Target, a stress-response A/B barrel domain-containing protein from Verrucomicrobiota: MVHHVVLFKLKPEVTPARIEEMMMNTRMQLLKIPEVLSIKCGKRIDPELPWPFFIAIDFESMDKFEIFREDPIQVKFMEEVIKPNTADSLSLDFEMDPGKDVRFS

Starting binder, a nanobody: QVQLQESGGGLVQPGGSLRLSCAASGSISSMYLVGWYRQAPGKQREQVATISGGGKIDYADSVKGRFTISRDNAKNTVYLQMNSLKPEDTAVYYCNAADMTGGGSVTKSWGQGTQVTVSS

Backbone model:
């Protein structure tokens, strides 16, 4: 299982109310994409610290993540929700499969 | 996590109709998204029709005007009325629901699927 995490820096004009809209749009749009297993997103507790907003999405595999990345819904979401509101991003992909950490005998 | 069970699939002639049902083990009125997807052999699973928690309905272009999604919140059931069926509609049809599962995560649940076959 792949855990795709993106941290965002926001443009100065983005208010807490706008962040709530971004969270709702993230769920509502990206849940339509079949390869998405689950979504989590949130606001940083202290908004003065770096990276005040994050999105985390689970996929079955890297192949499923690549299909997601090219989905027209995802492309439109980036253009309409992310790009207008964010100044920077840090994308991190993690392997979350407990089976990889299990020793086989 | 919600359990989903599809029914109503079968063999039908081109131009025919079928009605699919998806019974949920929990309340569908509070879910972020519920709907129908399909997967033909050798193809990726694709959206057919969805209803959001706010009631917004979305259809794939290939089924618009022929398929109708609806729900009965009292029965926790989602329906797909499929009219004017074509051989291209042949697939396994899956029900899907997305809901909050704790810790702020929204997680999707799938049914086991029901086969729809449109014979030429």
């Amino acid at each position: 299982m792949v855990h795709h995490v993106v941290l965002f820096k926001l443009k100065p004009e983005v208010t807490p109310a706008r962040i709530e809209e971004m969270m709702m749009n993230t769920r509502m749009q990206l849940l339509k994409i079949p390869e998405v297993l689950s979504i989590k997103c949130g606001k940083r507790i202290d908004p003065e610290l770096p990276w005040p907003f994050f999105i985390a999405i689970d996929f079955e595999s890297m192949d499923k993540f690549e299909i997601f990345r090219e989905d027209p819904i995802q492309v439109k979401f980036m253009e309409e929700v992310i790009k207008p509101n964010t100044a920077d991003s840090l994308s991190l992909d993690f392997e979350m499969d407990p089976g990889k950490d299990v020793r086989f005998s | 996590q919600v359990q989903l069970q599809e029914s109503g699939g079968g063999l039908v002639q081109p131009g025919g109709s079928l009605r699919l049902s998806c019974a949920a083990s929990g309340s569908i009125s509070s879910m972020y998204l519920v709907g129908w997807y399909r997967q033909a052999p050798g193809k990726q699973r694709e959206q057919v029709a969805t209803i959001s928690g706010g009631g917004k309905i979305d259809y794939a272009d290939s089924v618009k005007g022929r398929f109708t999604i609806s729900r009965d919140n009292a029965k926790n059931t989602v329906y797909l009325q499929m009219n004017s069926l074509k051989p291209e509609d042949t697939a396994v049809y899956y029900c899907n629901a997305a809901d909050m599962t704790g810790g702020g995560s929204v997680t999707k649940s799938w049914g086991q699927g029901t086969q729809v076959t449109v014979s030429s």

The site runs from a target helix bearing Met24, Arg27, Met28, Leu31 and Lys32, through a loop from Ile33 to Val36, into a strand from Leu37 to Lys40. Ile67 lies on another helix. The nanobody, numbered sequentially along its chain, meets this surface with all three CDR loops and part of its framework.

Every structure and every effect on binding here is a computer's prediction, not a measurement. Each step makes one swap in the best design so far and is judged against it.

The binder's Asp58, in CDR2, forms a salt bridge with target Lys32. Is binding preserved, improved or reduced following D58E?

Prediction: Preserved. Glu58 makes the same salt bridge, so the flexible lysine can probably accommodate a longer acid. With nothing gained, Asp58 stays.

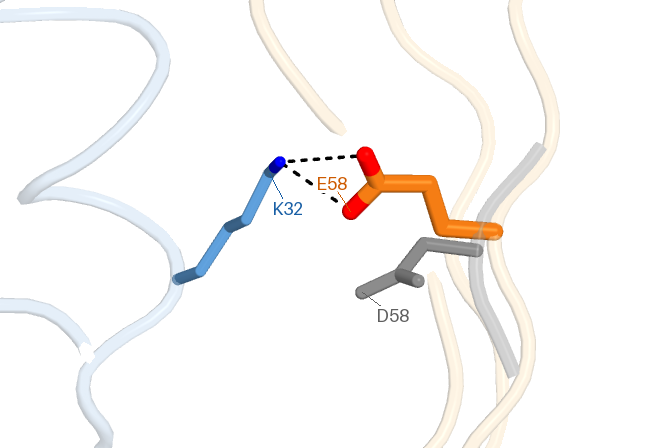
D58E beside target Lys32, with the old side chain gray, the new one orange and the target's residues blue. In every panel, a dashed line is a polar contact in that particular model; the text goes by what most predictions agree on, which may be fewer bonds.

In CDR3, the binder's Val106 rests against target Leu31 and forms a backbone hydrogen bond with target Ile39. How does V106H alter the interaction?

Prediction: It is diminished. His106 keeps the backbone bond but leans on target Arg27 instead of Leu31, and binder Leu33 loses contact with target Lys32. A polar ring seems a poor replacement for hydrophobic cover over Leu31.

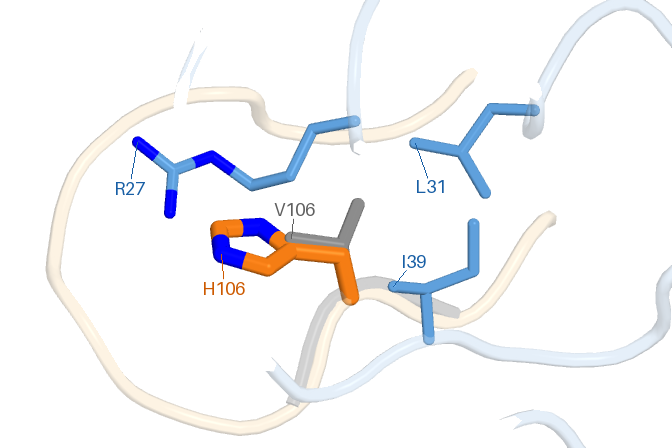
V106H with target Arg27, Leu31 and Ile39.

The binder's Gly104, in CDR3, only grazes target Ile39 and Lys40. Gain, loss or no change from G104P?

Prediction: A large loss, and the binder can no longer be placed reliably on the target. Proline restricts the backbone, which may deny the loop a shape that glycine allows.

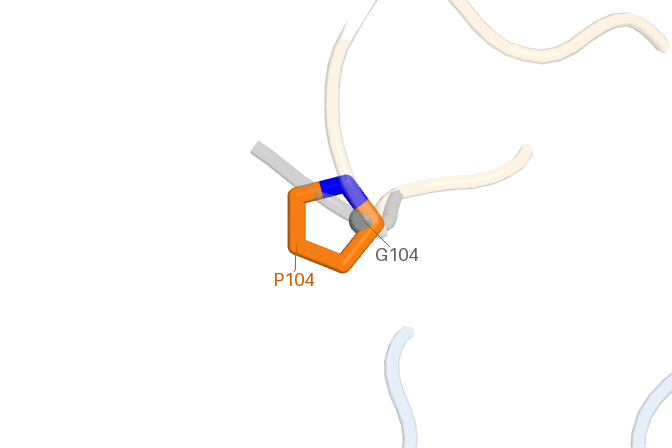
G104P, with no target residue near enough to draw.

Would the binder bind better or worse after D58W, which replaces its salt-bridge partner for target Lys32 with tryptophan?

Prediction: Far worse, with no dependable bound arrangement. Losing the negative charge and adding a bulky ring could both contribute.

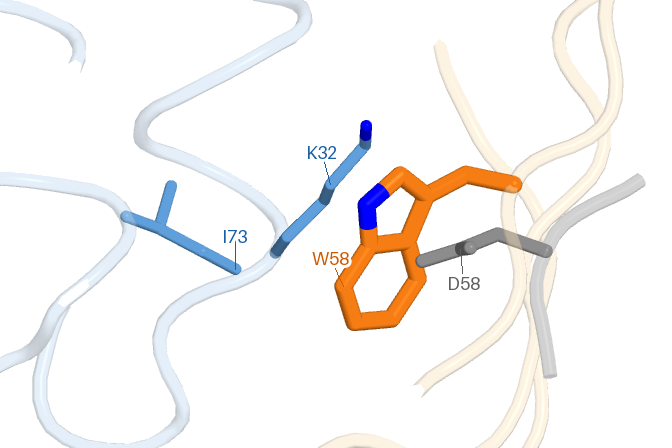
D58W with target Lys32 and Ile73.

The binder's Leu33, in CDR1, lies against target Leu31 and Lys32. Is complex formation favoured or disfavoured by L33E?

Prediction: Disfavoured. Glu33 forms a salt bridge with target Lys32 but gives up Leu31. Binder Ala98 also loses Leu31, and binder Tyr37 loses its hydrogen bond to the Lys32 backbone. New contacts from binder Tyr32 to target Leu31 and binder Met100 to target Arg27 do not compensate. A charge next to the hydrophobic Leu31 probably costs more than the bridge returns.

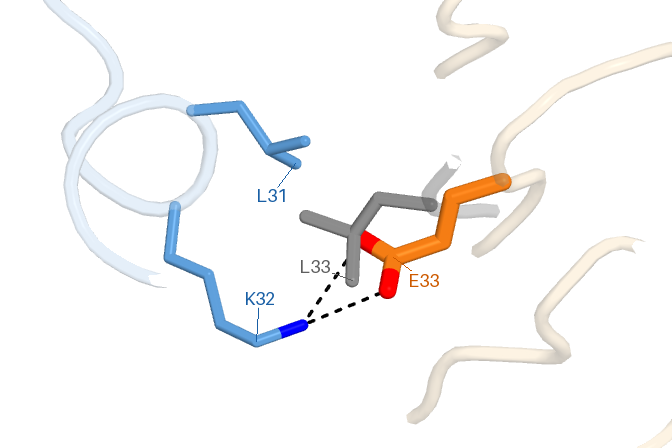
L33E with target Leu31 and Lys32.

Could you help me understand how G104S affects recognition, given that the binder's Gly104 just brushes target Ile39 and Lys40?

Prediction: Recognition suffers. Ser104 brushes the same residues, so the contacts do not explain the drop. Together with the proline result, it suggests that the loop needs glycine's backbone freedom or tiny size.

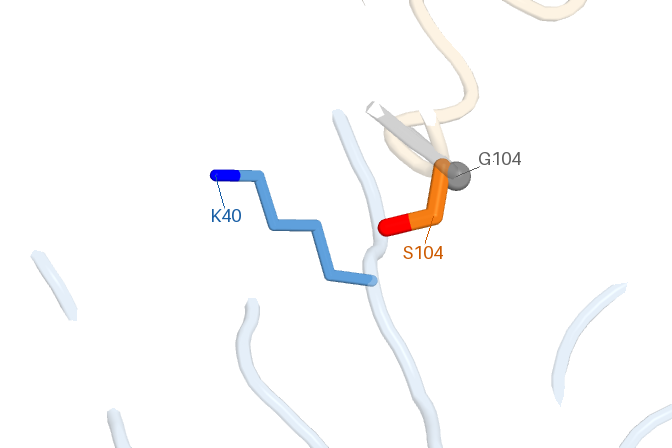
G104S beside target Lys40.

Is binding preserved, improved or reduced following G104W, which puts a large aromatic group where the same binder glycine skims target Ile39 and Lys40?

Prediction: Greatly reduced, and the binder's placement becomes uncertain. Tryptophan presumably adds crowding to the backbone constraint that serine already imposes.

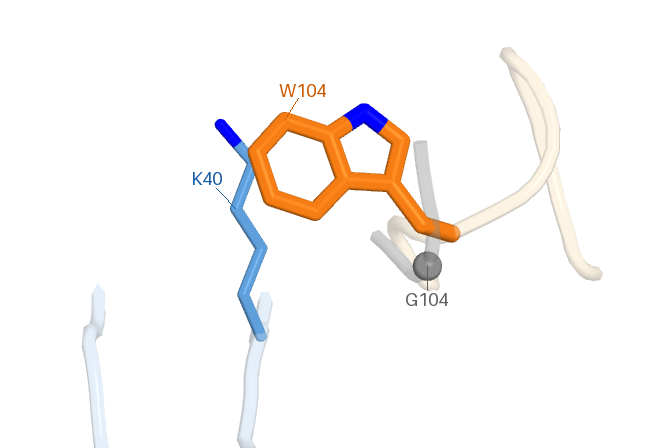
G104W beside target Lys40.

How does V106Y alter the interaction, at the binder valine that touches target Leu31 and bonds to the backbone of target Ile39?

Prediction: It is enhanced. Tyr106 keeps both contacts and also reaches target Arg27, while binder Tyr32 gains contact with Leu31. Tyrosine's ring appears able to span the leucine and the arginine, whereas histidine trades one for the other. V106Y joins the best design so far.

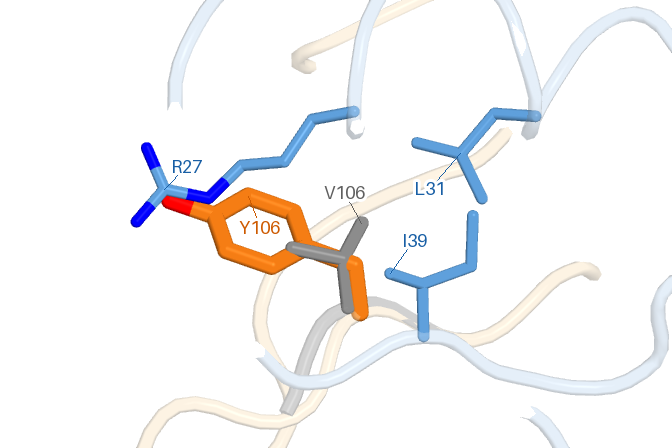
V106Y with target Arg27, Leu31 and Ile39.

In this design, the backbone of the binder's Gly103, in CDR3, hydrogen-bonds to target Lys40. Gain, loss or no change from G103E?

Prediction: Loss. Glu103 forms no salt bridge with the lysine and holds no lasting contact with the target, although binder Ser105 settles against Lys40. Replacing glycine probably reshapes the loop and breaks the backbone bond.

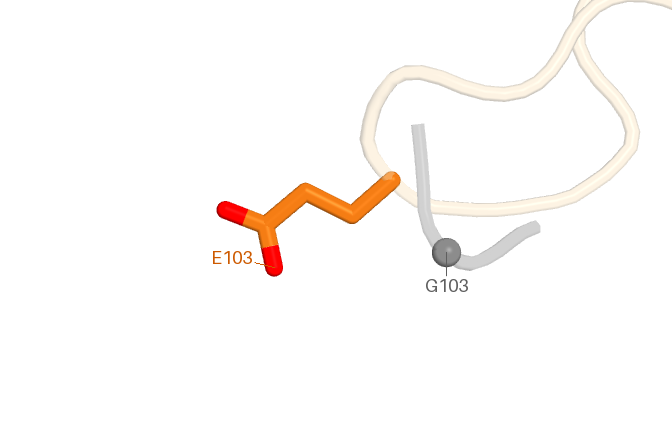
G103E, with the old binder laid onto the new pose and no target residue near enough to draw.

The binder's Asp58 still pairs with target Lys32. Would it bind better or worse after D58N?

Prediction: Worse. Asn58 is close to aspartate in size but neutral, and it makes only glancing contact with Lys32. Since glutamate is tolerated while asparagine and tryptophan are not, the negative charge looks like the important feature.

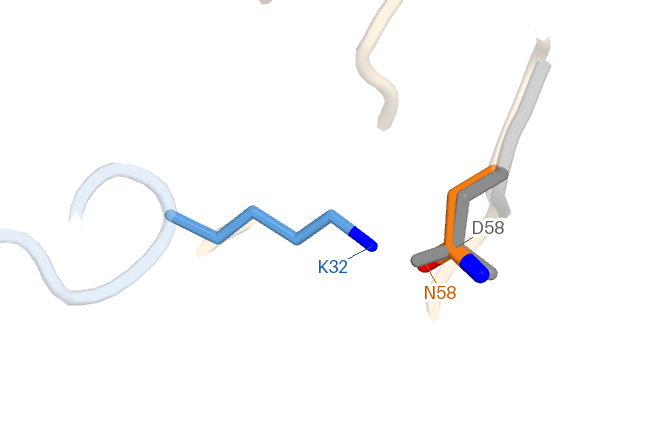
D58N beside target Lys32.

The binder's Ser105, in CDR3, now sits loosely by target Ser38, Ile39 and Lys40. Is complex formation favoured or disfavoured by S105L?

Prediction: Favoured. Leu105 rests against target Lys40, though binder Thr107 eases away from target Ser38. Lysine has a long hydrocarbon stem beneath its charge, and leucine probably covers it better than serine can. S105L is carried forward alongside V106Y.

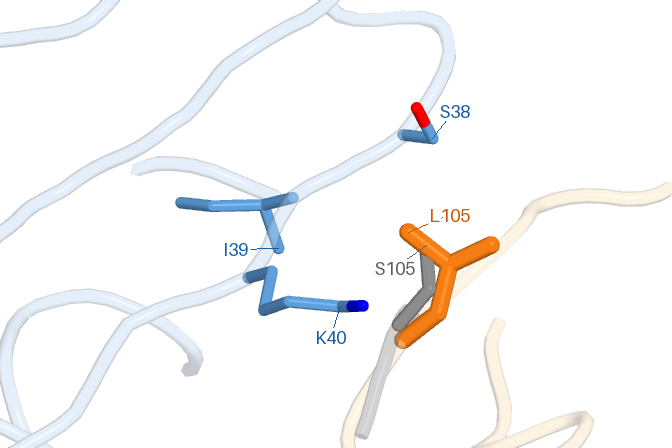
S105L with target Ser38, Ile39 and Lys40.

I wonder what T107V does to recognition, given that the binder's Thr107, in CDR3, now lies only lightly against target Leu37 and Ser38?

Prediction: Recognition suffers. Val107 makes the same faint contacts, and binder Tyr106 even gains side-by-side contact with target Ile39, so the contacts offer no clear explanation. Valine has threonine's shape without its hydroxyl, and this spot may prefer a polar group.

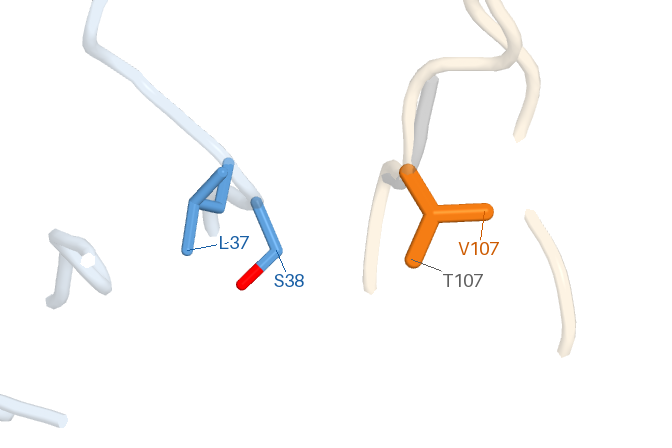
T107V with target Leu37 and Ser38.

The binder's Tyr32, in CDR1, lies across target Arg27, Met28 and Leu31 and hydrogen-bonds to Arg27. Is binding preserved, improved or reduced following Y32L?

Prediction: Preserved. Leu32 still covers Arg27 and Met28, although the hydrogen bond and the Leu31 contact go, and binder Ser52 loses target Met28. Hydrophobic bulk against the helix seems to be enough. The swap brings no advantage, so Tyr32 stays.

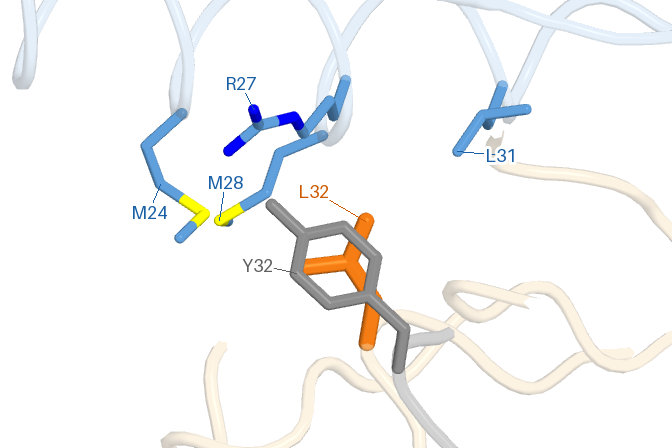
Y32L with target Met24, Arg27, Met28 and Leu31.

How does G104R alter the interaction, at the binder glycine that passes lightly by target Ile39 and Lys40?

Prediction: It is greatly diminished. Arg104 makes the same marginal contacts, which leaves the drop unexplained by them. A positive charge near Lys40 may hurt, but neutral replacements also fare poorly, so the loss of glycine is the likelier common cause.

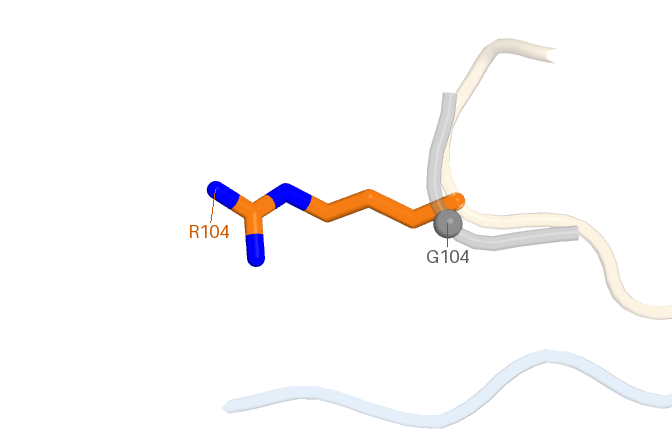
G104R, with no target residue near enough to draw.

The binder's Thr101, in CDR3, has no regular contact with the target. Gain, loss or no change from T101K?

Prediction: No change. Lys101 also stays clear of the target and probably faces solvent, where a charge is easily tolerated. Thr101 is retained.

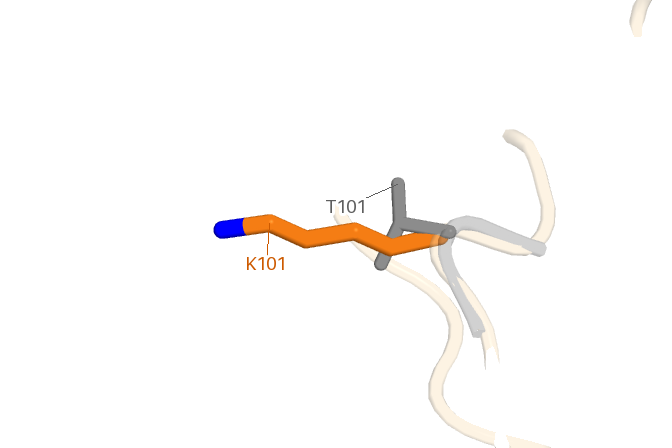
T101K, with no target residue near enough to draw.

The binder's Ala98, at the base of CDR3, sits against target Leu31. Would it bind better or worse after A98T?

Prediction: Far worse. Thr98 still touches Leu31, binder Tyr106 gains a hydrogen bond to target Arg27, and binder Lys108 gains contact with target Val36 and a backbone bond with target Leu37. These additions do not account for the result. A branched, polar side chain may fit badly in a tight hydrophobic space.

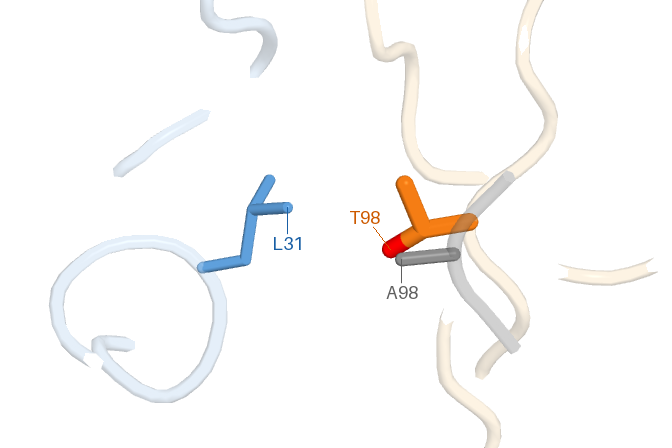
A98T beside target Leu31.

The binder's Tyr106 spans target Arg27 and Leu31 and bonds to the backbone of target Ile39. Is complex formation favoured or disfavoured by Y106W?

Prediction: Strongly disfavoured. Trp106 keeps all these contacts and also presses on Ile39, so no missing contact explains it. The double ring may be too wide for a space that suits tyrosine. Tyr106 stays.

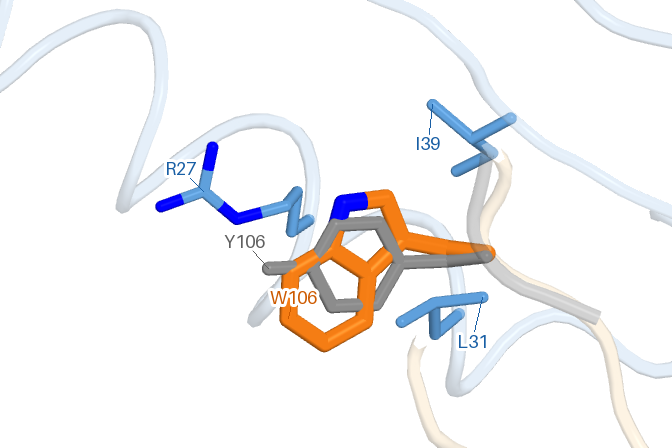
Y106W with target Arg27, Leu31 and Ile39.

Can you help me understand the effect of M100D on recognition, when the binder's Met100, in CDR3, keeps no consistent contact with the target?

Prediction: Recognition improves. Asp100 does not engage the target either, though binder Lys108 gains contact with target Val36. The cause is unclear: aspartate may steady the loop, or be attracted from a distance to this lysine- and arginine-bearing site. M100D is added to the best design so far.

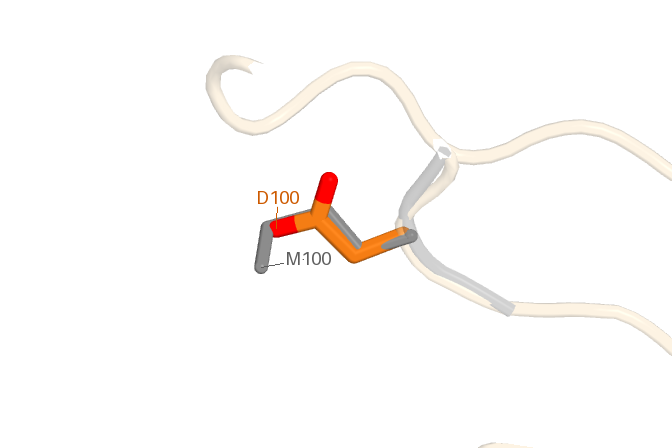
M100D, with no target residue near enough to draw.

The binder's Tyr32 covers target Arg27, Met28 and Leu31. Is binding preserved, improved or reduced following Y32G?

Prediction: Greatly reduced. Gly32 only grazes Met28, and binder Ser52 loses its contact with that target residue. Leucine can stand in for tyrosine while glycine cannot, which suggests that this stretch of helix needs a sizeable side chain over it.

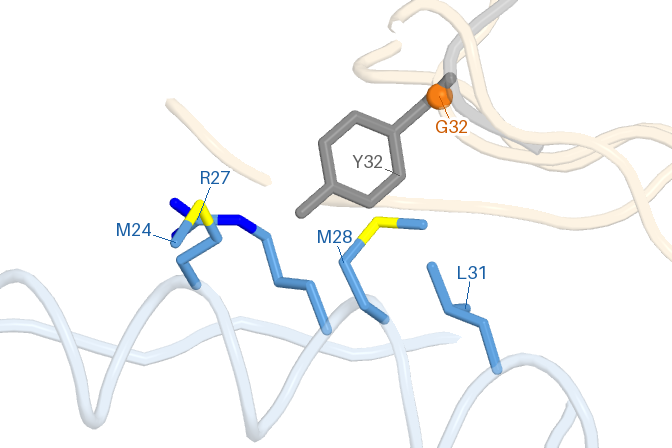
Y32G with target Met24, Arg27, Met28 and Leu31.

The best design overall carries V106Y, S105L and M100D. It is predicted to bind far better than the starting nanobody, and its interface is modelled with confidence.

Final sequence: QVQLQESGGGLVQPGGSLRLSCAASGSISSMYLVGWYRQAPGKQREQVATISGGGKIDYADSVKGRFTISRDNAKNTVYLQMNSLKPEDTAVYYCNAADDTGGGLYTKSWGQGTQVTVSS

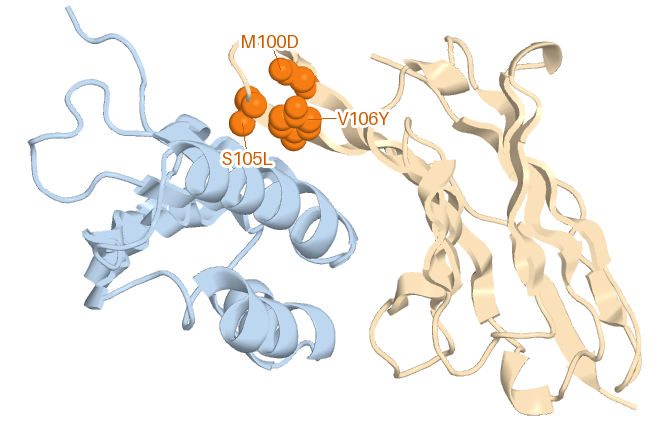
The whole final complex, with the target pale blue, the binder pale orange and the side chains that differ from the start as orange spheres.

For this target, the predictions favour close hydrophobic cover around its Leu31. On the binder, that means leucine at 33, a small alanine at 98, tyrosine at 106 reaching across to target Arg27, and tyrosine or leucine at 32 over target Arg27 and Met28. Target Lys32 is best met by an acid at binder position 58, and target Lys40 by leucine at 105. The predictions also favour glycines at binder positions 103 and 104, threonine at 107 and aspartate at 100, while 101 tolerates lysine.

Target backbone atoms supply further modelled anchors. Binder Tyr106 pairs with target Ile39, binder Tyr37 bonds to target Lys32, and binder Lys108 bonds to target Leu31, Ile33 and Val36. Binder framework residues Tyr37, Arg45 and Trp110 surround target Pro34, and binder Gln44 touches target Ile67. Of these binder positions, only 106 is varied here.

The predictions weigh against glycine at binder position 32, glutamate at 33, loss of the charge at 58, threonine at 98, replacing either loop glycine at 103 or 104, histidine or tryptophan at 106, and valine at 107. They favour side chains that fit the available space, since several swaps add contacts and still weaken predicted binding.